Target, Activator of Hsp90 ATPase homologue 1/2-like C-terminal domain-containing protein from Bacteroidota (possibly a single domain): MSEGKYVKQSYQFNASVADVWDALINPEKTRQYMFGCDPVTGWIPGEALDWVGAEDGITYVKGKLVQFDPPFIFSMTTYDPSAPIQDDYHVVGEYKLSHENGITTMEISQGDFSKVTNGDERFEEAKKSWKSAMEVFRKVVES

Starting nanobody (VHH): EVQLVESGGGLVQAGGSLRLSCVASGITFGLLKMAWYRQPPGNERDWVATIFFQSTYYADSVKGRFTVSRDNAKNTLYLQMNSLEPEDTATYYCWDALYRIWGQGTLVTVSS

The predicted pose of the binder on its target:
Amino acid sequence: MSEGKYVKQSYQFNASVADVWDALINPEKTRQYMFGCDPVTGWIPGEALDWVGAEDGITYVKGKLVQFDPPFIFSMTTYDPSAPIQDDYHVVGEYKLSHENGITTMEISQGDFSKVTNGDERFEEAKKSWKSAMEVFRKVVES
Amino acid sequence: EVQLVESGGGLVQAGGSLRLSCVASGITFGLLKMAWYRQPPGNERDWVATIFFQSTYYADSVKGRFTVSRDNAKNTLYLQMNSLEPEDTATYYCWDALYRIWGQGTLVTVSS
């Protein structure tokens, strides 16, 4: 059986769904854990969603908004516009929120890295980058 | 606690080369977006170069002369500076975008 290559991580926060959701979409929050970047988009599925450095104006990541179902689901395609080789397929990142017993759970999925150039290396890097970013994200939402 | 420490600055004649290092300590998961800035005497801090995952970006004034690179096994960011000009004289600072911290800076003086 063939299986794709997806980062899957789950995080729990002592915070409301609304607060966690705000941190996912609010540039003042995203700058803190998304490497200083703002999401630049009209928040309409199918349209562009770019990640732009707030201080330098550089577009670091481009993509499209795939699903936007506040405050529960946010997914987008992502790619590096400066990469020398551009794949036809772009990985999809997804946040899925739920709430139970006073805890907000965020399920993170990103893939399929088996369909992109240097997918194994990018998969391993993505796993580490999510862990690093989420350590900062926790401080943002729980403080 | 994450800390950044720059080194490798010094006095060099125009046309020369220097390699700056920025060693990070207290990190758990690696360095993903880092930058070099510089502050010429009496002036504002200017962006020099950024490394973001596998991509590099440069200010026009240094493009082709400077190279930013990273060794994640050593938690170290580098700036290779070639064909140095007196206008490159500045204190050079390392910046990490995730932890939002600066190093202490290292002075580079380029004499004519």

The site spanned a helical face carrying target E125, S129, S132 and V136, a strand carrying target Y60 and V61, and loops carrying target F35, I58, D80 and S82. Numbering is sequential along each chain, and residues not marked as the target's belong to the binder. All structures and effects on binding were computed rather than measured.

The first variant was F29I+Y57D. F29 in CDR1 had rested on target K131, S132 and E135, while Y57 in CDR2 had contacted target I58 and Y60 and hydrogen-bonded to target S82. Following these substitutions, predicted binding was far weaker, and no reliable pose emerged. Losing either aromatic ring could have been responsible.

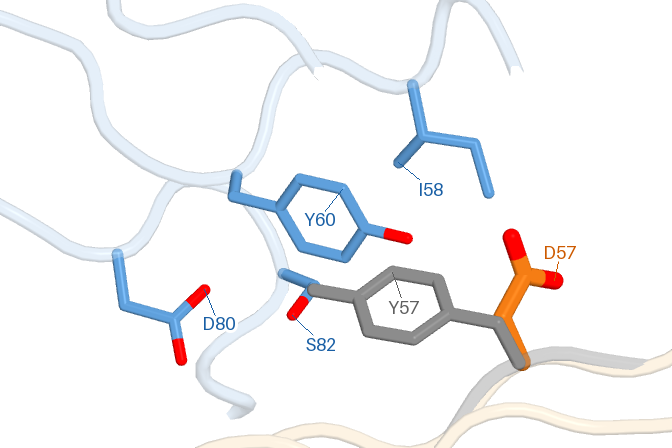
Y57D overlaid on the earlier pose, with the old side chain gray, the new one orange, and target I58, Y60, D80 and S82 blue. Here and below, any dashes link polar atoms that lie close in one sampled model; a bond that most other predictions lack is treated as absent in the text.

K33Y+F53W altered K33 in CDR1, which lay against target F35 and Y60 and hydrogen-bonded to the former's backbone, and F53 in CDR2, which covered target E125 and S129. Incorporating the pair sharply reduced predicted affinity. The binder could not be placed with confidence, perhaps because of the added bulk or the missing lysine amine.

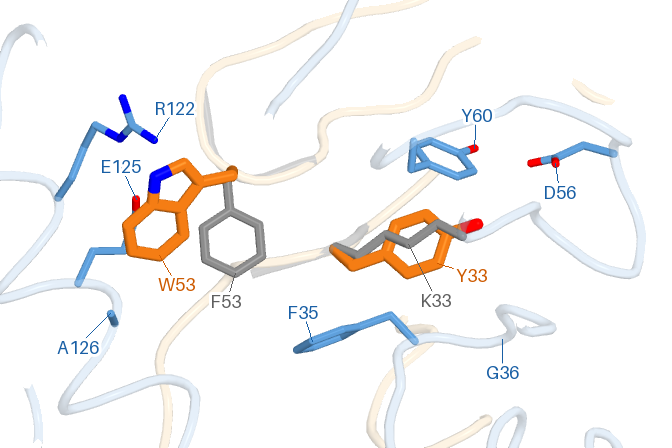
K33Y+F53W overlaid on the earlier pose, with target F35, G36, D56, Y60, R122, E125 and A126.

T50I replaced a CDR2 threonine that touched target Y60. It rendered the binder more potent in the prediction and became the running best. I50 contacted target D56 and Y60, while target D56 also gained a salt bridge with K33 and a contact with framework W47. F52 and L98 lost some packing. A nonpolar side chain probably suited the target's aromatic ring better than a hydroxyl did.

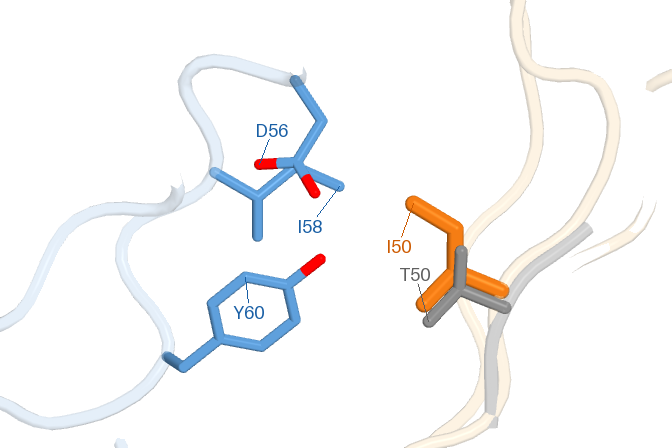
T50I with target D56, I58 and Y60.

F29S removed a ring that now only grazed target K128, S132 and E135. The variant was predicted to bind far more weakly and had no dependable pose. Such light contacts did not explain so large a loss.

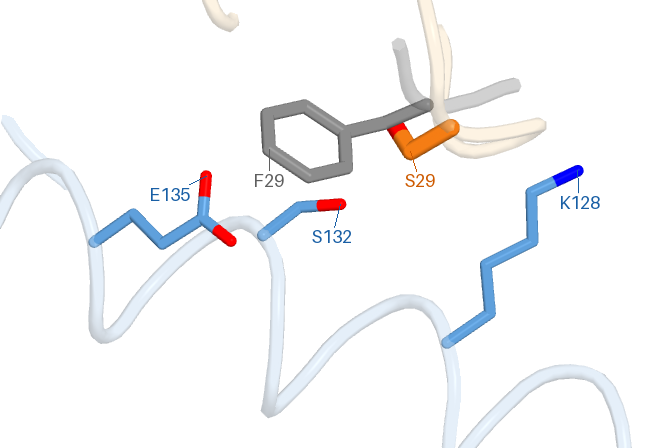
F29S overlaid on the earlier pose, with target K128, S132 and E135.

A97Y enlarged a CDR3 residue lying against target F35. Incorporating it greatly reduced computed affinity and left the binding geometry uncertain. The original contact offered no clear explanation.

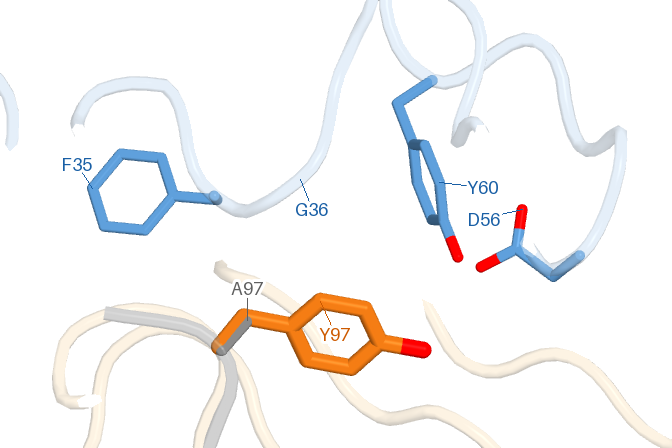
A97Y overlaid on the earlier pose, with target F35, G36, D56 and Y60.

G30D+A97Y paired the same substitution beside target F35 with one at a CDR1 glycine that had no steady target contact. The pair rendered the modelled binder far more potent, and both were carried forward. D30 formed a salt bridge with target K128, Y97 lay on target F35, and L98 regained target Y33 and S132, although K33 lost its salt bridge. Comparison with A97Y alone credited the recovery to G30D, whose charge pairing plausibly anchored CDR1. Whether Y97 helped in this setting remained unknown.

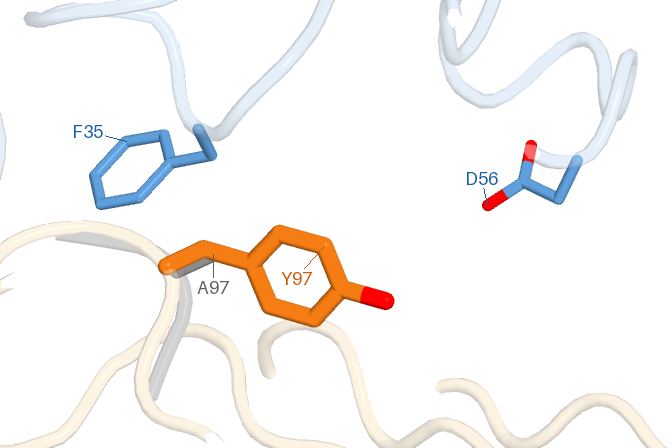
A97Y with target F35 and D56.

D30F+Q54Y replaced the aspartate paired with target K128 and a CDR2 glutamine hydrogen-bonded to target E121. Following this change, predicted binding was far weaker. F30 leaned on target E125, which F53 no longer touched, and Y54 only brushed target E121. Aromatic rings seemed a poor exchange for polar bonds on this charged surface.

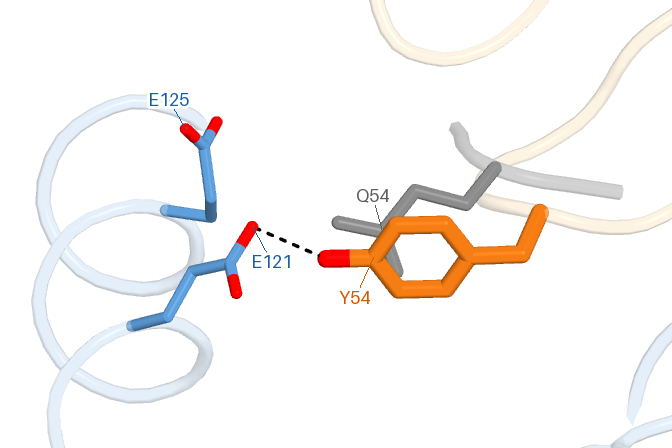
Q54Y with target E121 and E125.

F29H+F52W changed two phenylalanines, the first against target S132 and E135 and the second against target F35 and Y60. Incorporating both cut predicted affinity steeply. The pose shifted, with H29 keeping only target S132 and W52 only target Y60. L32 left target F35, and K33 lost its backbone hydrogen bond and its contact with target Y60. The larger indole may have displaced its neighbors, though its effect was not isolated.

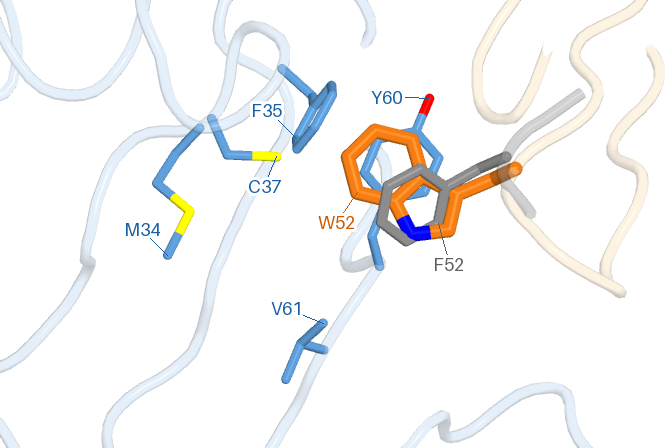
F52W with target M34, F35, C37, Y60 and V61.

F29S was next made in the current running best, where the ring contacted target S132 and E135. It rendered the binder far less potent in the prediction, with no credible pose. In this background, CDR1 apparently relied on the ring for support against the helix.

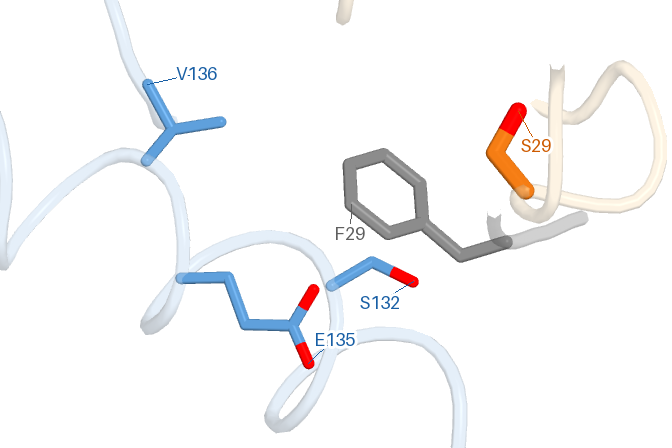
F29S overlaid on the earlier pose, with target S132, E135 and V136.

S55G+Y57H altered two CDR2 residues hydrogen-bonded to target S82. S55 also bonded to target D80, and Y57 covered target I58 and Y60. Following the substitutions, the binder was expected to bind far more weakly. H57 preserved the packing, but neither position retained its hydrogen bonds, suggesting that one or both hydroxyls mattered.

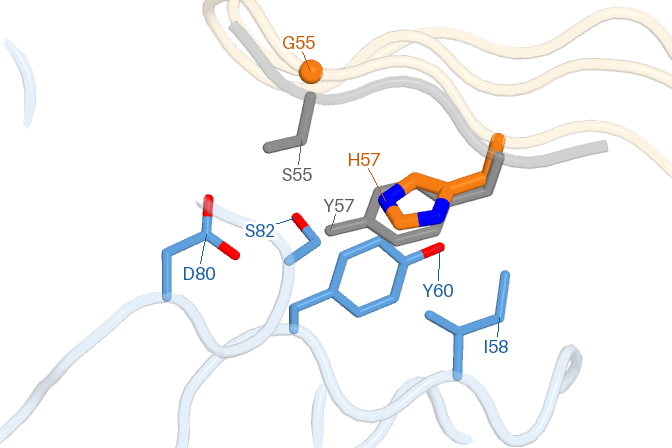
S55G+Y57H with target I58, Y60, D80 and S82.

K33F+F53Q replaced the lysine bonded to the target F35 backbone and the ring on target E125 and S129. Incorporating them lowered modelled affinity by a wide margin. F33 still touched target F35 and Y60 but could not donate the hydrogen bond, and Q53 scarcely reached target D80. L32 traded target F35 for target E125, and S55 lost its bond to target S82. Either substitution could have driven this rearrangement.

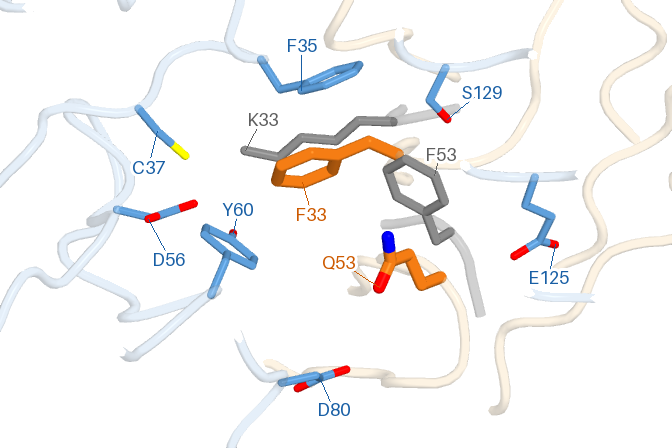
K33F+F53Q with target F35, C37, D56, Y60, D80, E125 and S129.

K33I+Q54K changed the same lysine and the glutamine bonded to target E121. The pair left the binder far less potent by computation, without a well-defined pose. Plausible causes were the lack of a side-chain donor at position 33 and the altered length and charge at position 54.

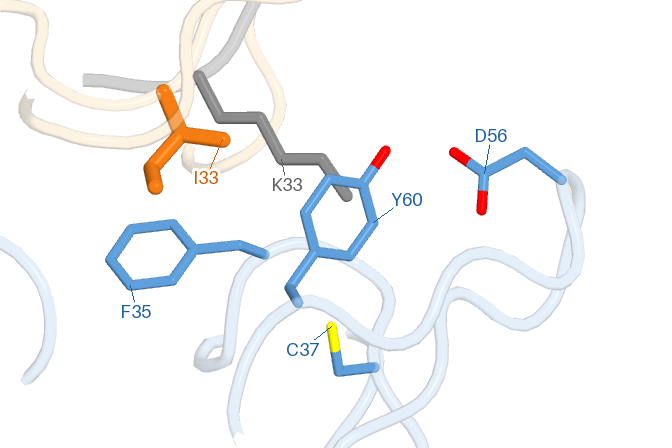
K33I with target F35, C37, D56 and Y60.

I50V shortened the side chain touching target D56 and Y60. Following it, the binder was predicted to bind about as strongly as before, and the running best kept I50. V50 retained only target Y60, while L98 gained target A133. Nonpolar packing on target Y60 therefore seemed more important than reaching target D56.

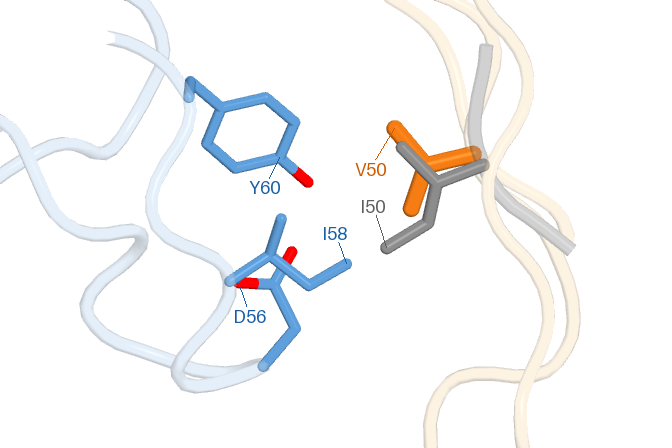
I50V with target D56, I58 and Y60.

F29D+I50T replaced the ring on target S132 and E135 and restored threonine beside target D56 and Y60. Incorporating the pair greatly reduced expected affinity. D29 hydrogen-bonded to target S132, but T50 and W47 no longer reached target D56. Reversing T50I probably contributed, as might placing a carboxylate near target E135.

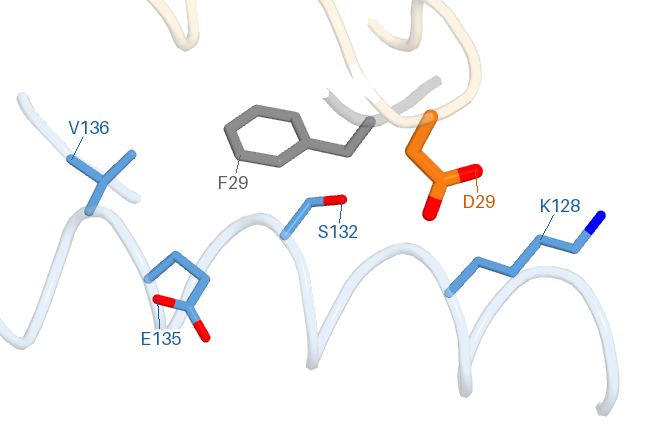
F29D with target K128, S132, E135 and V136.

F53H+Y97I exchanged the ring on target E125 and S129 and the tyrosine on target F35. These substitutions rendered the modelled binder far less potent. Its placement was unresolved, so reduced packing at either position was only a possible cause.

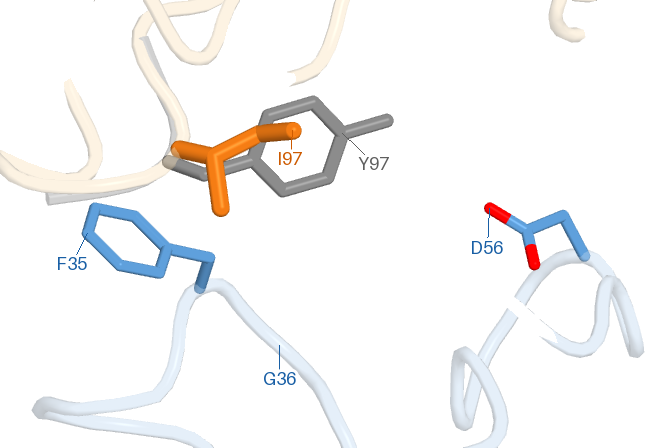
Y97I overlaid on the earlier pose, with target F35, G36 and D56.

F29S+L32Y changed two CDR1 residues, F29 against target S132 and E135 and L32 against target F35 and S129. Following this pair, predicted binding was stronger, and the variant became the running best. S29 merely skimmed target S132, whereas Y32 kept the leucine's contacts, added target K128 and hydrogen-bonded to the target S129 backbone. Because F29S alone had been very costly in the same background, L32Y accounted for the rescue, probably by giving CDR1 another hold on the helix.

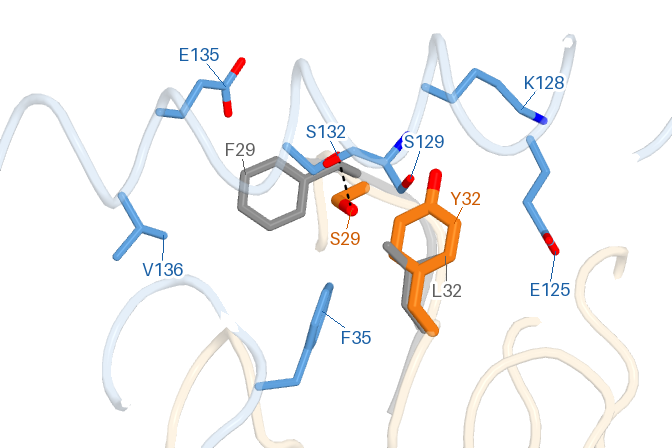
F29S+L32Y with target F35, E125, K128, S129, S132, E135 and V136.

F52L+S55V replaced a ring contacting target F35, Y60 and V61 and the serine bonded to target D80 and S82. Incorporating both sharply reduced predicted affinity, and no trustworthy pose remained. Leucine lacks a flat aromatic face and valine a hydroxyl, so either could have weakened CDR2's fit.

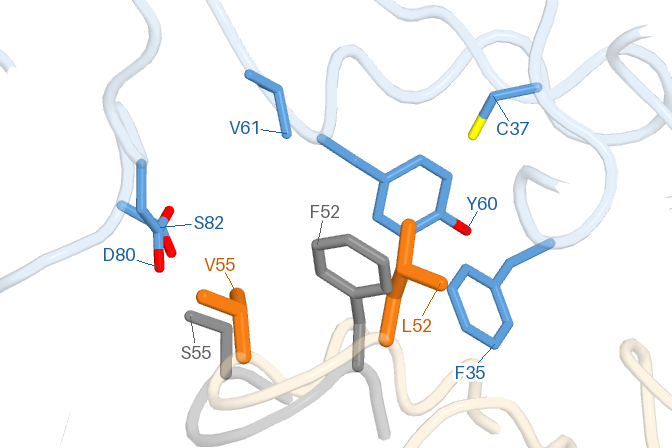
F52L+S55V overlaid on the earlier pose, with target F35, C37, Y60, V61, D80 and S82.

The best design overall carried F29S+G30D+L32Y+T50I+A97Y. Its interface was modelled with confidence, and it was predicted to bind far more strongly than the starting nanobody.

Final sequence: EVQLVESGGGLVQAGGSLRLSCVASGITSDLYKMAWYRQPPGNERDWVAIIFFQSTYYADSVKGRFTVSRDNAKNTLYLQMNSLEPEDTATYYCWDYLYRIWGQGTLVTVSS

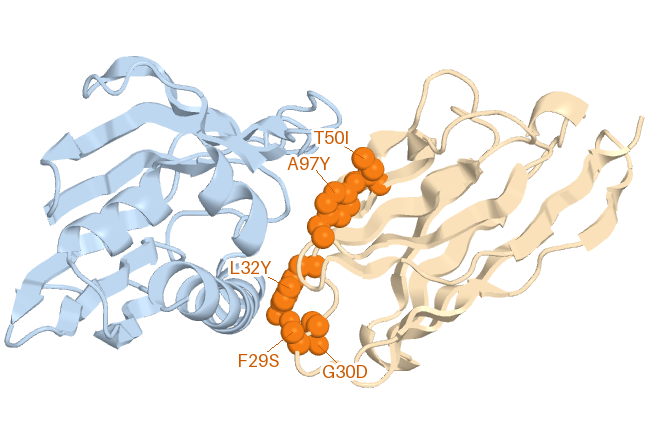
The final complex, with the target pale blue, the binder pale orange and the side chains that differ from the start as orange spheres.

The predictions favored a binder that surrounded target F35 and Y60 with aromatic and aliphatic groups and secured them with polar bonds. The clearest evidence supported a branched nonpolar residue, isoleucine or valine, at position 50, an aspartate at 30 facing target K128, and a tyrosine at 32 bonded to the helix backbone. The predictions also favored keeping K33 for the target F35 backbone, rings at 52, 53 and 57, a small hydroxyl at 55 for target D80 and S82, and Q54, which finally bonded to target E125. These positions were changed only in pairs, so their individual weights were uncertain. Y97 and the unvaried L98 completed the packing around target F35, while framework W47 contacted target D56 and I58, and framework Y37 bonded to target E55.

By the same predictions, the changes to avoid were replacing hydrogen-bonding or charge-paired side chains with hydrophobic ones, removing F29 without Y32, and introducing Y97 without D30.